# Questions and Answers on Designing an Antibody for an MlaB STAS Domain

Q: What chemical problem does this site pose?

A: The target is MlaB, a STAS-domain component of the Mla ABC transporter, which maintains outer membrane lipid asymmetry; this one comes from Micromonosporaceae. The site offers two helices with a greasy strip of alanine, phenylalanine and leucine, bordered by loops and by charged glutamate and arginine side chains. A binder has to cover the strip while giving the charges suitable partners. The binder here is an antibody Fv, with a heavy and a light chain.

Every structure and every outcome below is a computed prediction, not a laboratory measurement.

Target sequence: MNHDTRAVELRDELTIQTAAVEFPRLLAALDKNATVRVGLAGVTEMDTAGLQLLLAVRREARRLGGDAEFHDASDAVRAALAIVHLDDKLRPAGGAG

Starting binder, the first incumbent: VH: EVQLVESGGGLVQPGGSLRLSCAASGFNVRYYAIHWVRQAPGKGLEWVAYIFAYFGQIYYADSVKGRFTISADTSKNTAYLQMNSLRAEDTAVYYCARFYNYPGGSGDSYWGQGTLVTVSS VL: DIQMTQSPSSLSASVGDRVTITCRASQSIRNYLAWYQQKPGKAPKLLIYSASNLQSGVPSRFSGSRSGTDFTLTISSLQPEDFATYYCQQSRNFPYTFGQGTKVEIK

Co-folded model of the target and the binder:
């Protein structure tokens, strides 16, 4: 039984074009009753599909009894969140995203 | 082991309809994008349609828009291509595939063996 | 739609030759470009993804490069199993599009 927090770093584009790769990769990092930490500092571009992907990963993590925490939002991530007024919904633990 | 198996090809008259199936194993079609790609006899590859079932994302080539419908049944782990108002130029081997082109990722590429659709009087 | 113009449409070469195939995109596709190999009666096989990344299990004699909207597939020393048709494909914008193909034949 693994209780450790897992860490995954995303980089470059988080968009409609990369979601098909990134979604199953992030889902594979989820464990029952565990929190995955997703670093966003390297994300240089994000669109609506990228945002939907992050929300879906957190939803799936919670379905498994855990959570997903998003950390170190880049300027691109912050800009995308501000445009759709969702910056509060993805706020990482212990800080502003 | 990831596998994709197409079925449902055959001979059909112009104006007719046909539904192709793409049965997947080794992965859940809900969480991966599925493509249809076709190849007319002696011709090149033509991308046809895309579905990413989890997010409800669906796209078509212009040549099939309004006539073809891609869908997925996640309970059967199967994608479908409903082809209506078929024309002679739709004659092709139809492949379903799971692939992507992504900077910094791995290059997944899984294709079925194809199913032949012949549209002829 | 993004057009992918592939050249040449066919070429003849001998085992050991250096083979170069080019693809030009009608607009920027960044590095969202793949190269496929296809043999008669078979599904396409991925060789190169992201313009220059060699797919696992593909021999190192295959390489891809990009200069702006121009993309090149190179086979450094052609082998008997490399006689096939090659396609580029862009995945930057829907609809995804392929080049028209390059048939590599035995001289």
């Amino acid at each position: 039984m693994n209780h450790d927090t897992r860490a995954v770093e995303l980089r470059d584009e988080l968009t409609i074009q990369t979601a098909a790769v990134e979604f199953p990769r992030l889902l594979a990092a989820l464990d029952k009753n565990a929190t995955v930490r997703v670093g966003l500092a390297g994300v240089t571009e994000m669109d609506t599909a990228g945002l939907q992907l992050l929300l879906a990963v957190r939803r799936e993590a919670r379905r498994l009894g855990g959570d997903a925490e998003f950390h170190d939002a880049s300027d691109a991530v912050r800009a995308a969140l501000a445009i759709v007024h969702l910056d509060d919904k993805l706020r990482p633990a212990g800080g502003a995203g | 082991e990831v596998q994709l198996v197409e079925s449902g090809g055959g001979l059909v008259q112009p104006g007719g309809s046909l539904r192709l199936s793409c049965a997947a194993s080794g992965f859940n079609v809900r969480y991966y994008a599925i493509h249809w790609v076709r190849q007319a006899p002696g011709k090149g590859l033509e991308w046809v349609a895309y579905i990413f079932a989890y997010f409800g994302q669906i796209y078509y080539a212009d040549s099939v828009k309004g006539r073809f419908t891609i869908s997925a049944d996640t309970s059967k782990n199967t994608a479908y291509l409903q082809m209506n108002s078929l024309r002679a130029e739709d004659t092709a081997v139809y492949y379903c595939a799971r692939f992507y082109n992504y900077p910094g990722g791995s290059g997944d590429s899984y294709w079925g063996q194809g199913t032949l659709v012949t549209v002829s009087s | 739609d993004i057009q992918m113009t592939q050249s040449p449409s066919s070429l003849s070469a001998s085992v050991g030759d250096r083979v170069t195939i080019t693809c030009r995109a009608s607009q920027s596709i960044r590095n969202y470009l793949a190269w496929y190999q296809q043999k008669p009666g078979k599904a396409p096989k991925l060789l190169i993804y992201s313009a220059s990344n060699l797919q696992s299990g593909v021999p190192s004699r295959f390489s891809g490069s990009r200069s702006g909207t121009d993309f090149t597939l190179t086979i450094s020393s052609l082998q008997p199993e490399d006689f096939a048709t090659y396609y580029c494909q862009q995945s930057r914008n829907f609809p995804y599009t392929f080049g028209q193909g390059t048939k590599v034949e035995i001289k």

Residues are numbered sequentially along each chain shown, not by an antibody scheme.

## 1. Heavy Tyr50→Thr

Q: Would the heavy Tyr50→Thr variant be a stronger or a weaker candidate for binding the target?

A: Much weaker, by prediction, so the incumbent stays. Tyr50 sits in CDR-H2 and makes only light contact with target Ile16 and Ala20. Thr50 makes no lasting contact with the target. Threonine is smaller and has no aromatic ring, which probably accounts for the lost touch, but such slight contacts don't explain so large a drop.

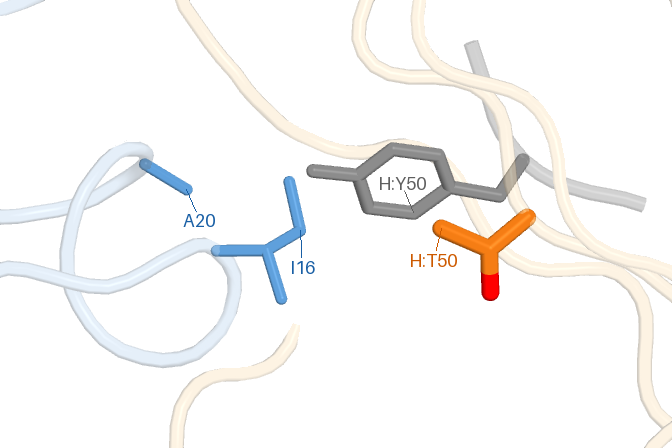
Close-up of heavy Tyr50→Thr with target Ile16 and Ala20; the old side chain is gray, the new one orange and the target's residues blue. Throughout, dashed lines are the polar contacts of just the one model drawn; the text goes by what most predictions agree on, which may be fewer bonds.

## 2. Heavy Tyr32→Thr + heavy Phe55→Asn + light Asn93→Tyr

Q: Could you describe how this triple variant is predicted to fare against the incumbent?

A: It fares worse in the model, and the incumbent is kept. In CDR-H1, Tyr32 rests against target Pro24, whereas Thr32 only grazes Ala28. In CDR-H2, Phe55 covers Phe23, Gln52, Leu53 and Ala56, whereas Asn55 keeps just a faint touch on Phe23. Light residue 93, in CDR-L3, brushes Gln17 before and after. A polar asparagine is probably a poor replacement for phenylalanine on this greasy surface, but the whole binder also shifts its placement, so no single substitution can be blamed.

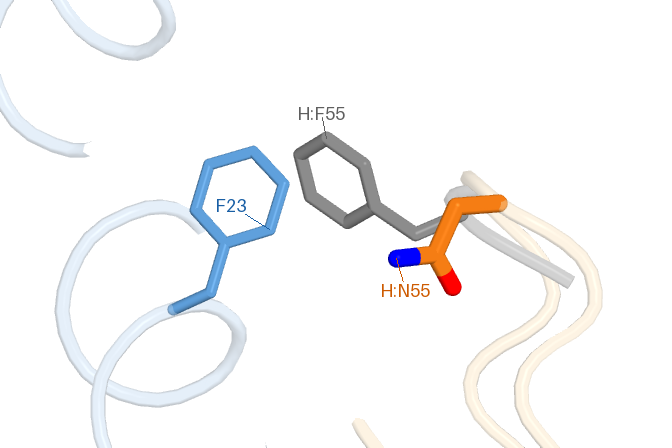
Close-up of heavy Phe55→Asn near target Phe23, with the old binder laid onto the new pose.

## 3. Heavy Tyr54→Phe

Q: Give me a call on heavy Tyr54→Phe: keep, cut, or indifferent?

A: Cut; predicted binding worsens by a large margin, and the incumbent stands. Tyr54, in CDR-H2, lies against target Phe23, Ala56 and Glu60 and hydrogen-bonds to Arg59 and Glu60. Phenylalanine keeps the ring but lacks the hydroxyl, so it cannot make those side-chain hydrogen bonds. That is the likeliest reason for the loss, though the model gives no reliable placement for the variant in which to check it.

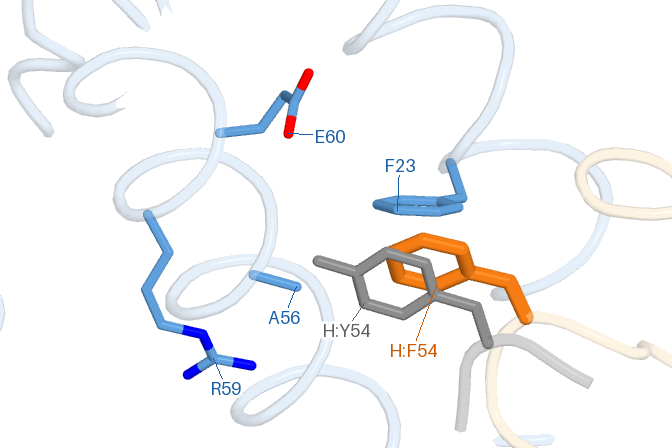
Close-up of heavy Tyr54→Phe with target Phe23, Ala56, Arg59 and Glu60.

## 4. Heavy Ala33→Val

Q: I'm tempted to drop heavy Ala33→Val from the panel. Would that mean missing a better binder?

A: Yes, keep it; it is predicted to bind better, and it becomes the incumbent. Ala33, in CDR-H1, just reaches target Ala20, while Val33 sits firmly against it. Valine's slightly larger nonpolar side chain probably covers this small greasy spot more fully.

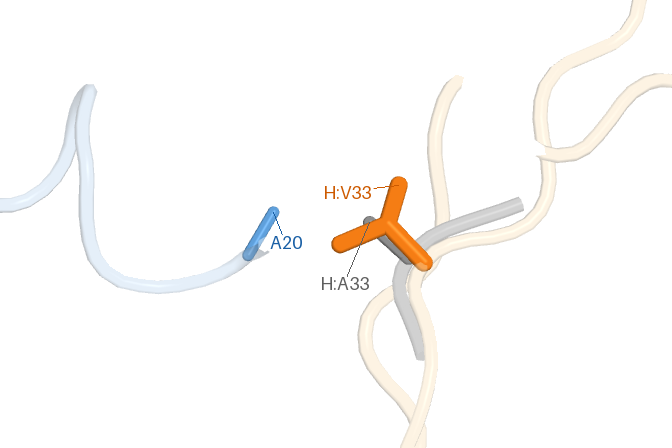
Close-up of heavy Ala33→Val with target Ala20.

## 5. Heavy Gln57→Thr + heavy Asp108→Phe + light Asn53→Ser

Q: Does this triple variant improve predicted binding to the target?

A: No, the model makes it worse, so the incumbent, with Val33, is unchanged. In CDR-H2, Gln57 lies against target Ile16, and the shorter Thr57 loses that contact. Heavy residue 108 (CDR-H3) and light residue 53 (CDR-L2) have no lasting target contact in either version. Elsewhere, heavy Tyr100 lets go of Val21 and heavy Tyr102 lets go of Thr18 and Val21, while light Arg30 gains contact with Glu13. The lost contacts fit the decline, but the three substitutions cannot be separated.

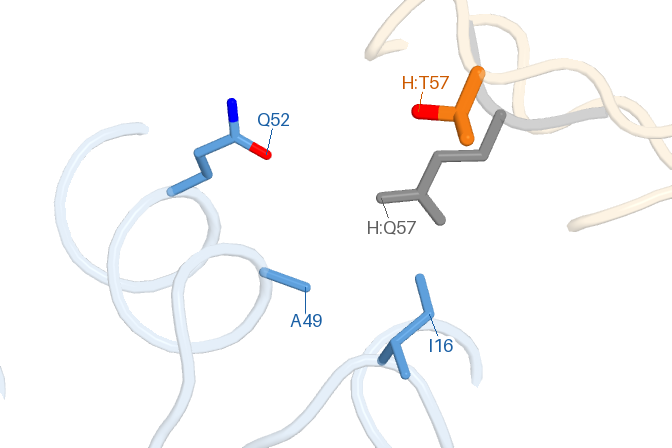
Close-up of heavy Gln57→Thr with target Ile16, Ala49 and Gln52.

## 6. Heavy Gln57→Arg + light Asn93→Ser

Q: Estimate whether this pair improves, impairs, or maintains binding.

A: It likely improves binding, according to the prediction, and both substitutions pass into the incumbent. Arg57 keeps the contact with target Ile16 and adds a hydrogen bond to Gln52. Light residue 93 has no lasting target contact before or after. Arginine's long, polar side chain plausibly explains the gain, although the pair was not split to test this.

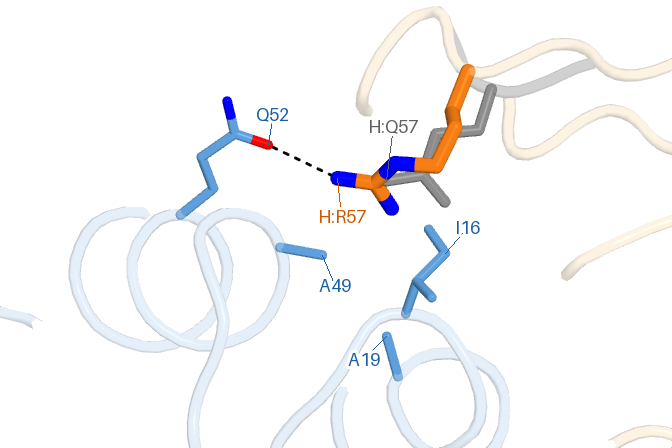
Close-up of heavy Gln57→Arg with target Ile16, Ala19, Ala49 and Gln52.

## 7. Heavy Phe52→Leu + heavy Phe55→Ile + heavy Arg57→Val

Q: Would this CDR-H2 triple be a stronger or a weaker candidate for binding the target?

A: Far weaker, the model suggests, and the incumbent holds. There, Phe52 covers target Ala19, Ala20 and Phe23; Phe55 covers Phe23, Gln52, Leu53 and Ala56; and Arg57 touches Ile16 and hydrogen-bonds to Gln52. The variant has no dependable modelled placement, so its new contacts are unknown. It gives up two aromatic rings and a positive charge at once, a likely cause of trouble, but which loss matters most is unresolved.

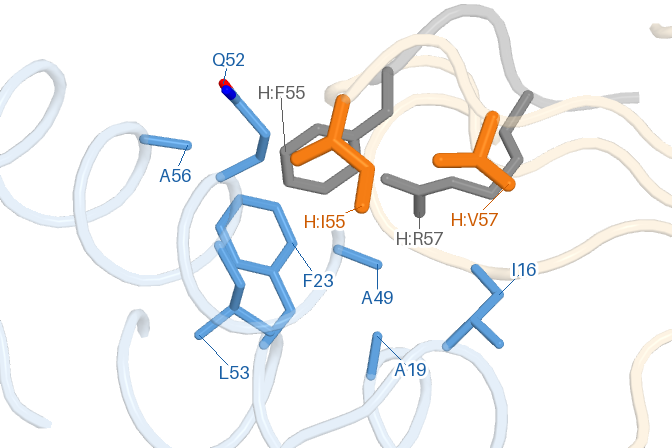
Close-up of heavy Phe55→Ile and heavy Arg57→Val with target Ile16, Ala19, Phe23, Ala49, Gln52, Leu53 and Ala56.

## 8. Heavy Tyr32→Phe + light Arg92→His

Q: How does this pair fare against the incumbent?

A: About equally, by prediction, so the incumbent is retained. Phe32 stays against target Pro24 just as Tyr32 does. Light residue 92, in CDR-L3, hydrogen-bonds to Gln17 through its own backbone, and His92 keeps that bond. Light Tyr32 loses its contact with Thr18, without a visible penalty overall. The likely reason for the flat result is that the aromatic ring and the backbone bond both survive.

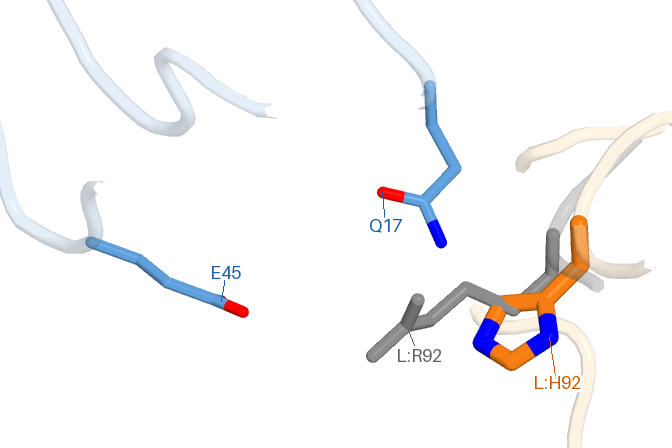
Close-up of light Arg92→His with target Gln17 and Glu45.

## 9. Heavy Tyr100→Ile + heavy Asn101→Gly + heavy Gly104→Arg

Q: Give me a call on this CDR-H3 triple: keep, cut, or indifferent?

A: Keep; predicted binding improves, and all three substitutions join the incumbent. Tyr100 lies against target Ala20 and Val21, but Ile100 makes no lasting contact. Residue 101 has none either way. Arg104 gains what Gly104 lacks: a salt bridge with Glu22 and a side-chain hydrogen bond to the backbone of Arg11. Heavy Tyr102 loses contact with Thr18. The new charge pairing probably outweighs the lost packing, but the three were only tried together.

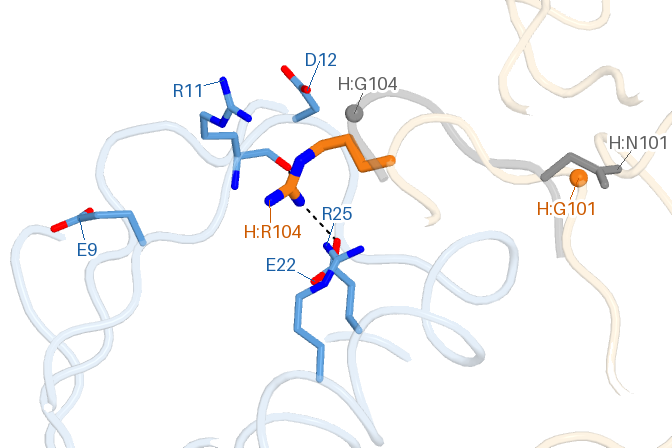
Close-up of heavy Gly104→Arg and heavy Asn101→Gly with target Glu9, Arg11, Asp12, Glu22 and Arg25.

## 10. Heavy Val33→Trp + heavy Ser106→Tyr

Q: I'm tempted to drop this pair from the panel. Would that mean missing a better binder?

A: No, drop it; binding is predicted to decline sharply, and the incumbent remains. Val33 sits against target Ala20, and Ser106, in CDR-H3, lightly touches Val21. Both replacements are much bulkier, and crowding is a plausible cause. The model cannot place the variant with confidence, so neither the cause nor the culprit is settled.

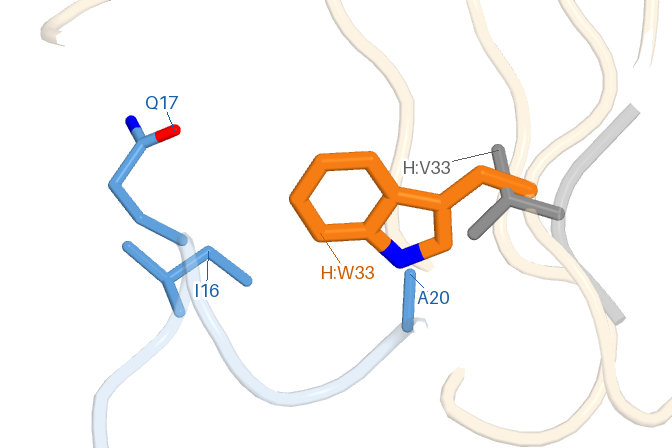
Close-up of heavy Val33→Trp with target Ile16, Gln17 and Ala20.

## 11. Heavy Tyr31→Asn + heavy Tyr102→Phe + heavy Ser106→Ala

Q: Does this triple variant improve predicted binding to the target?

A: No, it looks roughly neutral in the model, and the incumbent is not replaced. In CDR-H1, Asn31 keeps Tyr31's contacts with target Phe23 and Leu27. In CDR-H3, Phe102 keeps Tyr102's contacts with Ala20 and Val21, and Ala106 loses only a faint touch on Val21. With the main contacts preserved, a flat result is unsurprising.

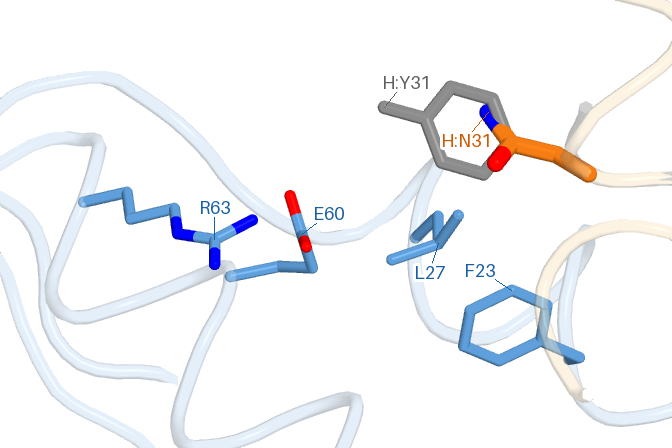
Close-up of heavy Tyr31→Asn with target Phe23, Leu27, Glu60 and Arg63.

## 12. Heavy Tyr32→Ser + heavy Tyr54→His + heavy Arg104→Ser

Q: Estimate whether this triple improves, impairs, or maintains binding.

A: It likely impairs binding, and severely, so the incumbent stays in place. Ser32 loses target Pro24. His54 keeps Phe23 but loses Ala56, Glu60 and the hydrogen bonds to Arg59 and Glu60. Ser104 loses the salt bridge with Glu22 and the bond to Arg11's backbone. Heavy Tyr31 also leaves Leu27. In return, heavy Tyr50 packs against Ile16 and bonds to its backbone, and Arg57 bonds to Thr48. The gains apparently don't make up for the lost aromatic and charged contacts; the separate costs are unknown.

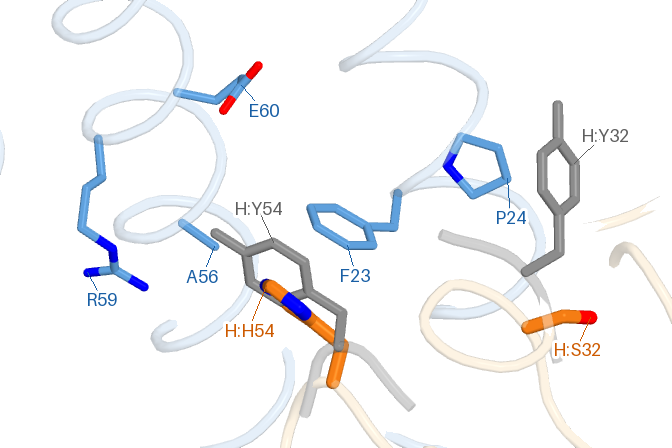
Close-up of heavy Tyr54→His and heavy Tyr32→Ser with target Phe23, Pro24, Ala56, Arg59 and Glu60.

## 13. Heavy Phe55→Trp + heavy Tyr59→Phe + heavy Ile100→Met

Q: Would this triple be a stronger or a weaker candidate for binding the target?

A: Much weaker, by prediction; the incumbent is untouched. Phe55 covers target Phe23, Gln52, Leu53 and Ala56, Tyr59 (CDR-H2) lightly meets Ile16, and Ile100 has no lasting contact. Tryptophan is aromatic too, but larger, and may not fit where phenylalanine does. Without a trustworthy modelled arrangement, that remains a guess, and the other two substitutions may contribute.

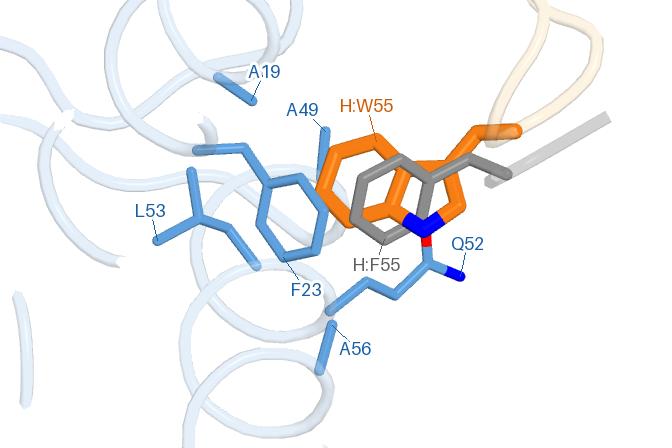
Close-up of heavy Phe55→Trp with target Ala19, Phe23, Ala49, Gln52, Leu53 and Ala56.

## 14. Heavy Val33→Ile

Q: How is heavy Val33→Ile predicted to fare compared with the incumbent?

A: It fares worse, and Val33 is retained. Ile33 still sits against target Ala20, and two contacts even appear elsewhere: heavy Tyr102 with Thr18 and light Tyr96 with Gln17. The contacts therefore don't explain the decline. Isoleucine's extra bulk might be slightly too much here, but nothing listed at the interface shows it.

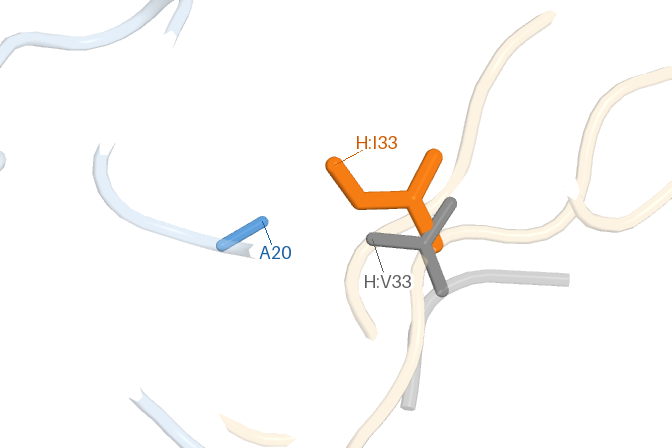
Close-up of heavy Val33→Ile with target Ala20.

## 15. Heavy Tyr32→Phe + heavy Tyr54→Lys + heavy Phe55→Val

Q: Give me a call on this triple: keep, cut, or indifferent?

A: Cut; predicted binding worsens greatly, and the incumbent carries on. Tyr32 meets target Pro24, Tyr54 combines packing on Phe23, Ala56 and Glu60 with hydrogen bonds to Arg59 and Glu60, and Phe55 covers Phe23, Gln52, Leu53 and Ala56. Lysine and valine remove two neighbouring aromatic rings, a probable source of the damage. The variant's own placement is too uncertain to divide the blame.

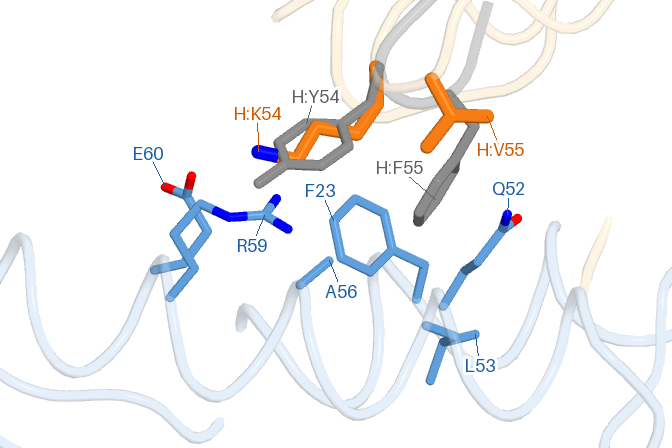
Close-up of heavy Tyr54→Lys and heavy Phe55→Val with target Phe23, Gln52, Leu53, Ala56, Arg59 and Glu60, the variant laid onto the earlier design's pose.

## 16. Heavy Arg57→Tyr + heavy Tyr59→Leu + heavy Gly105→Tyr

Q: I'm tempted to drop this triple from the panel. Would that mean missing a better binder?

A: No, drop it; binding is predicted to decline, and the incumbent is kept. Tyr57 touches target Ile16 and Ala49 but gives up Arg57's hydrogen bond to Gln52. Leu59 brushes Ile16 as Tyr59 does. In CDR-H3, Tyr105 gains packing on Val21, Glu22 and Arg25 and hydrogen bonds to Glu22 and Arg25. New contacts also arise from heavy Tyr102 to Thr18, heavy Arg104 to Arg11 and light Tyr32 to Glu13. With so much gained and little lost, the contacts don't explain the result.

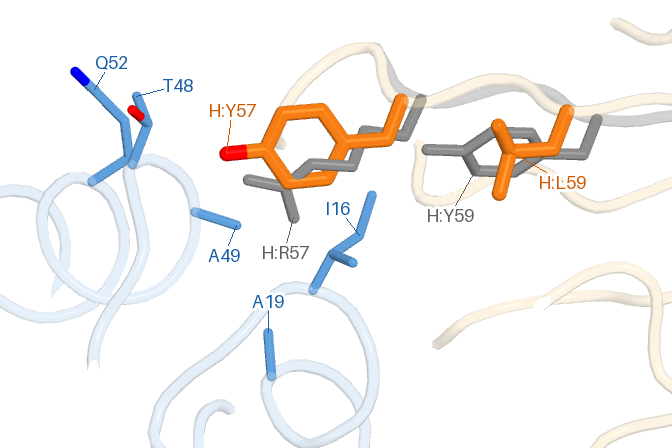
Close-up of heavy Arg57→Tyr and heavy Tyr59→Leu with target Ile16, Ala19, Thr48, Ala49 and Gln52.

## The best design

Q: Which design comes out on top?

A: The incumbent from the CDR-H3 triple containing Arg104. It is predicted to bind far better than the starting binder, from which it differs by heavy Ala33→Val, Gln57→Arg, Tyr100→Ile, Asn101→Gly and Gly104→Arg, and light Asn93→Ser.

Best binder: VH: EVQLVESGGGLVQPGGSLRLSCAASGFNVRYYVIHWVRQAPGKGLEWVAYIFAYFGRIYYADSVKGRFTISADTSKNTAYLQMNSLRAEDTAVYYCARFIGYPRGSGDSYWGQGTLVTVSS VL: DIQMTQSPSSLSASVGDRVTITCRASQSIRNYLAWYQQKPGKAPKLLIYSASNLQSGVPSRFSGSRSGTDFTLTISSLQPEDFATYYCQQSRSFPYTFGQGTKVEIK

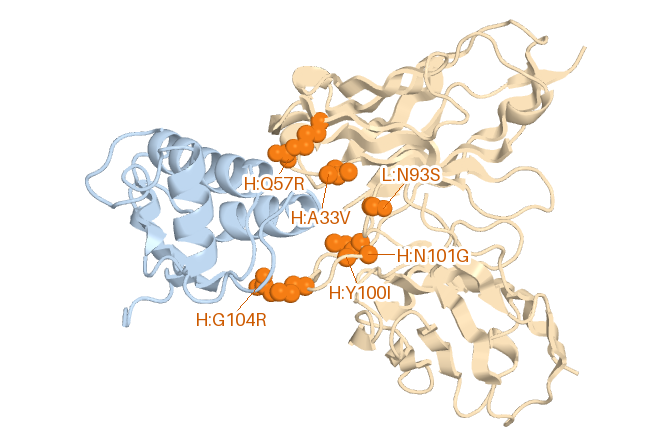
The whole final complex, with the target pale blue, the binder pale orange, and the side chains that differ from the start shown as orange spheres.

## What this target wants from a binder

Q: Which positions carry the interface, and what does each need?

A: The predictions favor an aromatic heavy-chain core on the target's greasy strip. Tyr54 has the clearest case: it seems to need both ring and hydroxyl, since phenylalanine alone is heavily penalized. Phe55 is best left as it is, as every set replacing it loses, though never in isolation. Phe52 covers the same strip and was changed only within a losing set. Tyr50 also appears important, for reasons its light contacts don't reveal.

Position 33 favors a small nonpolar side chain: valine beats both alanine and isoleucine when tested alone, and the pair containing tryptophan does badly. At position 32, an aromatic ring against Pro24 looks sufficient. Positions 31 and 102 seem more forgiving, tolerating asparagine and phenylalanine together.

Q: What about the charged border, and what should be avoided?

A: The predictions favor arginine at heavy 57, reaching Gln52, and at heavy 104, facing Glu22, though both arrived alongside other substitutions. Light Arg30 forms salt bridges with Glu13 and Glu45 and was never varied, so keeping it is merely prudent. What the predictions disfavor is trimming the aromatic core, adding large bulk at position 33, and assuming that more contacts mean better binding.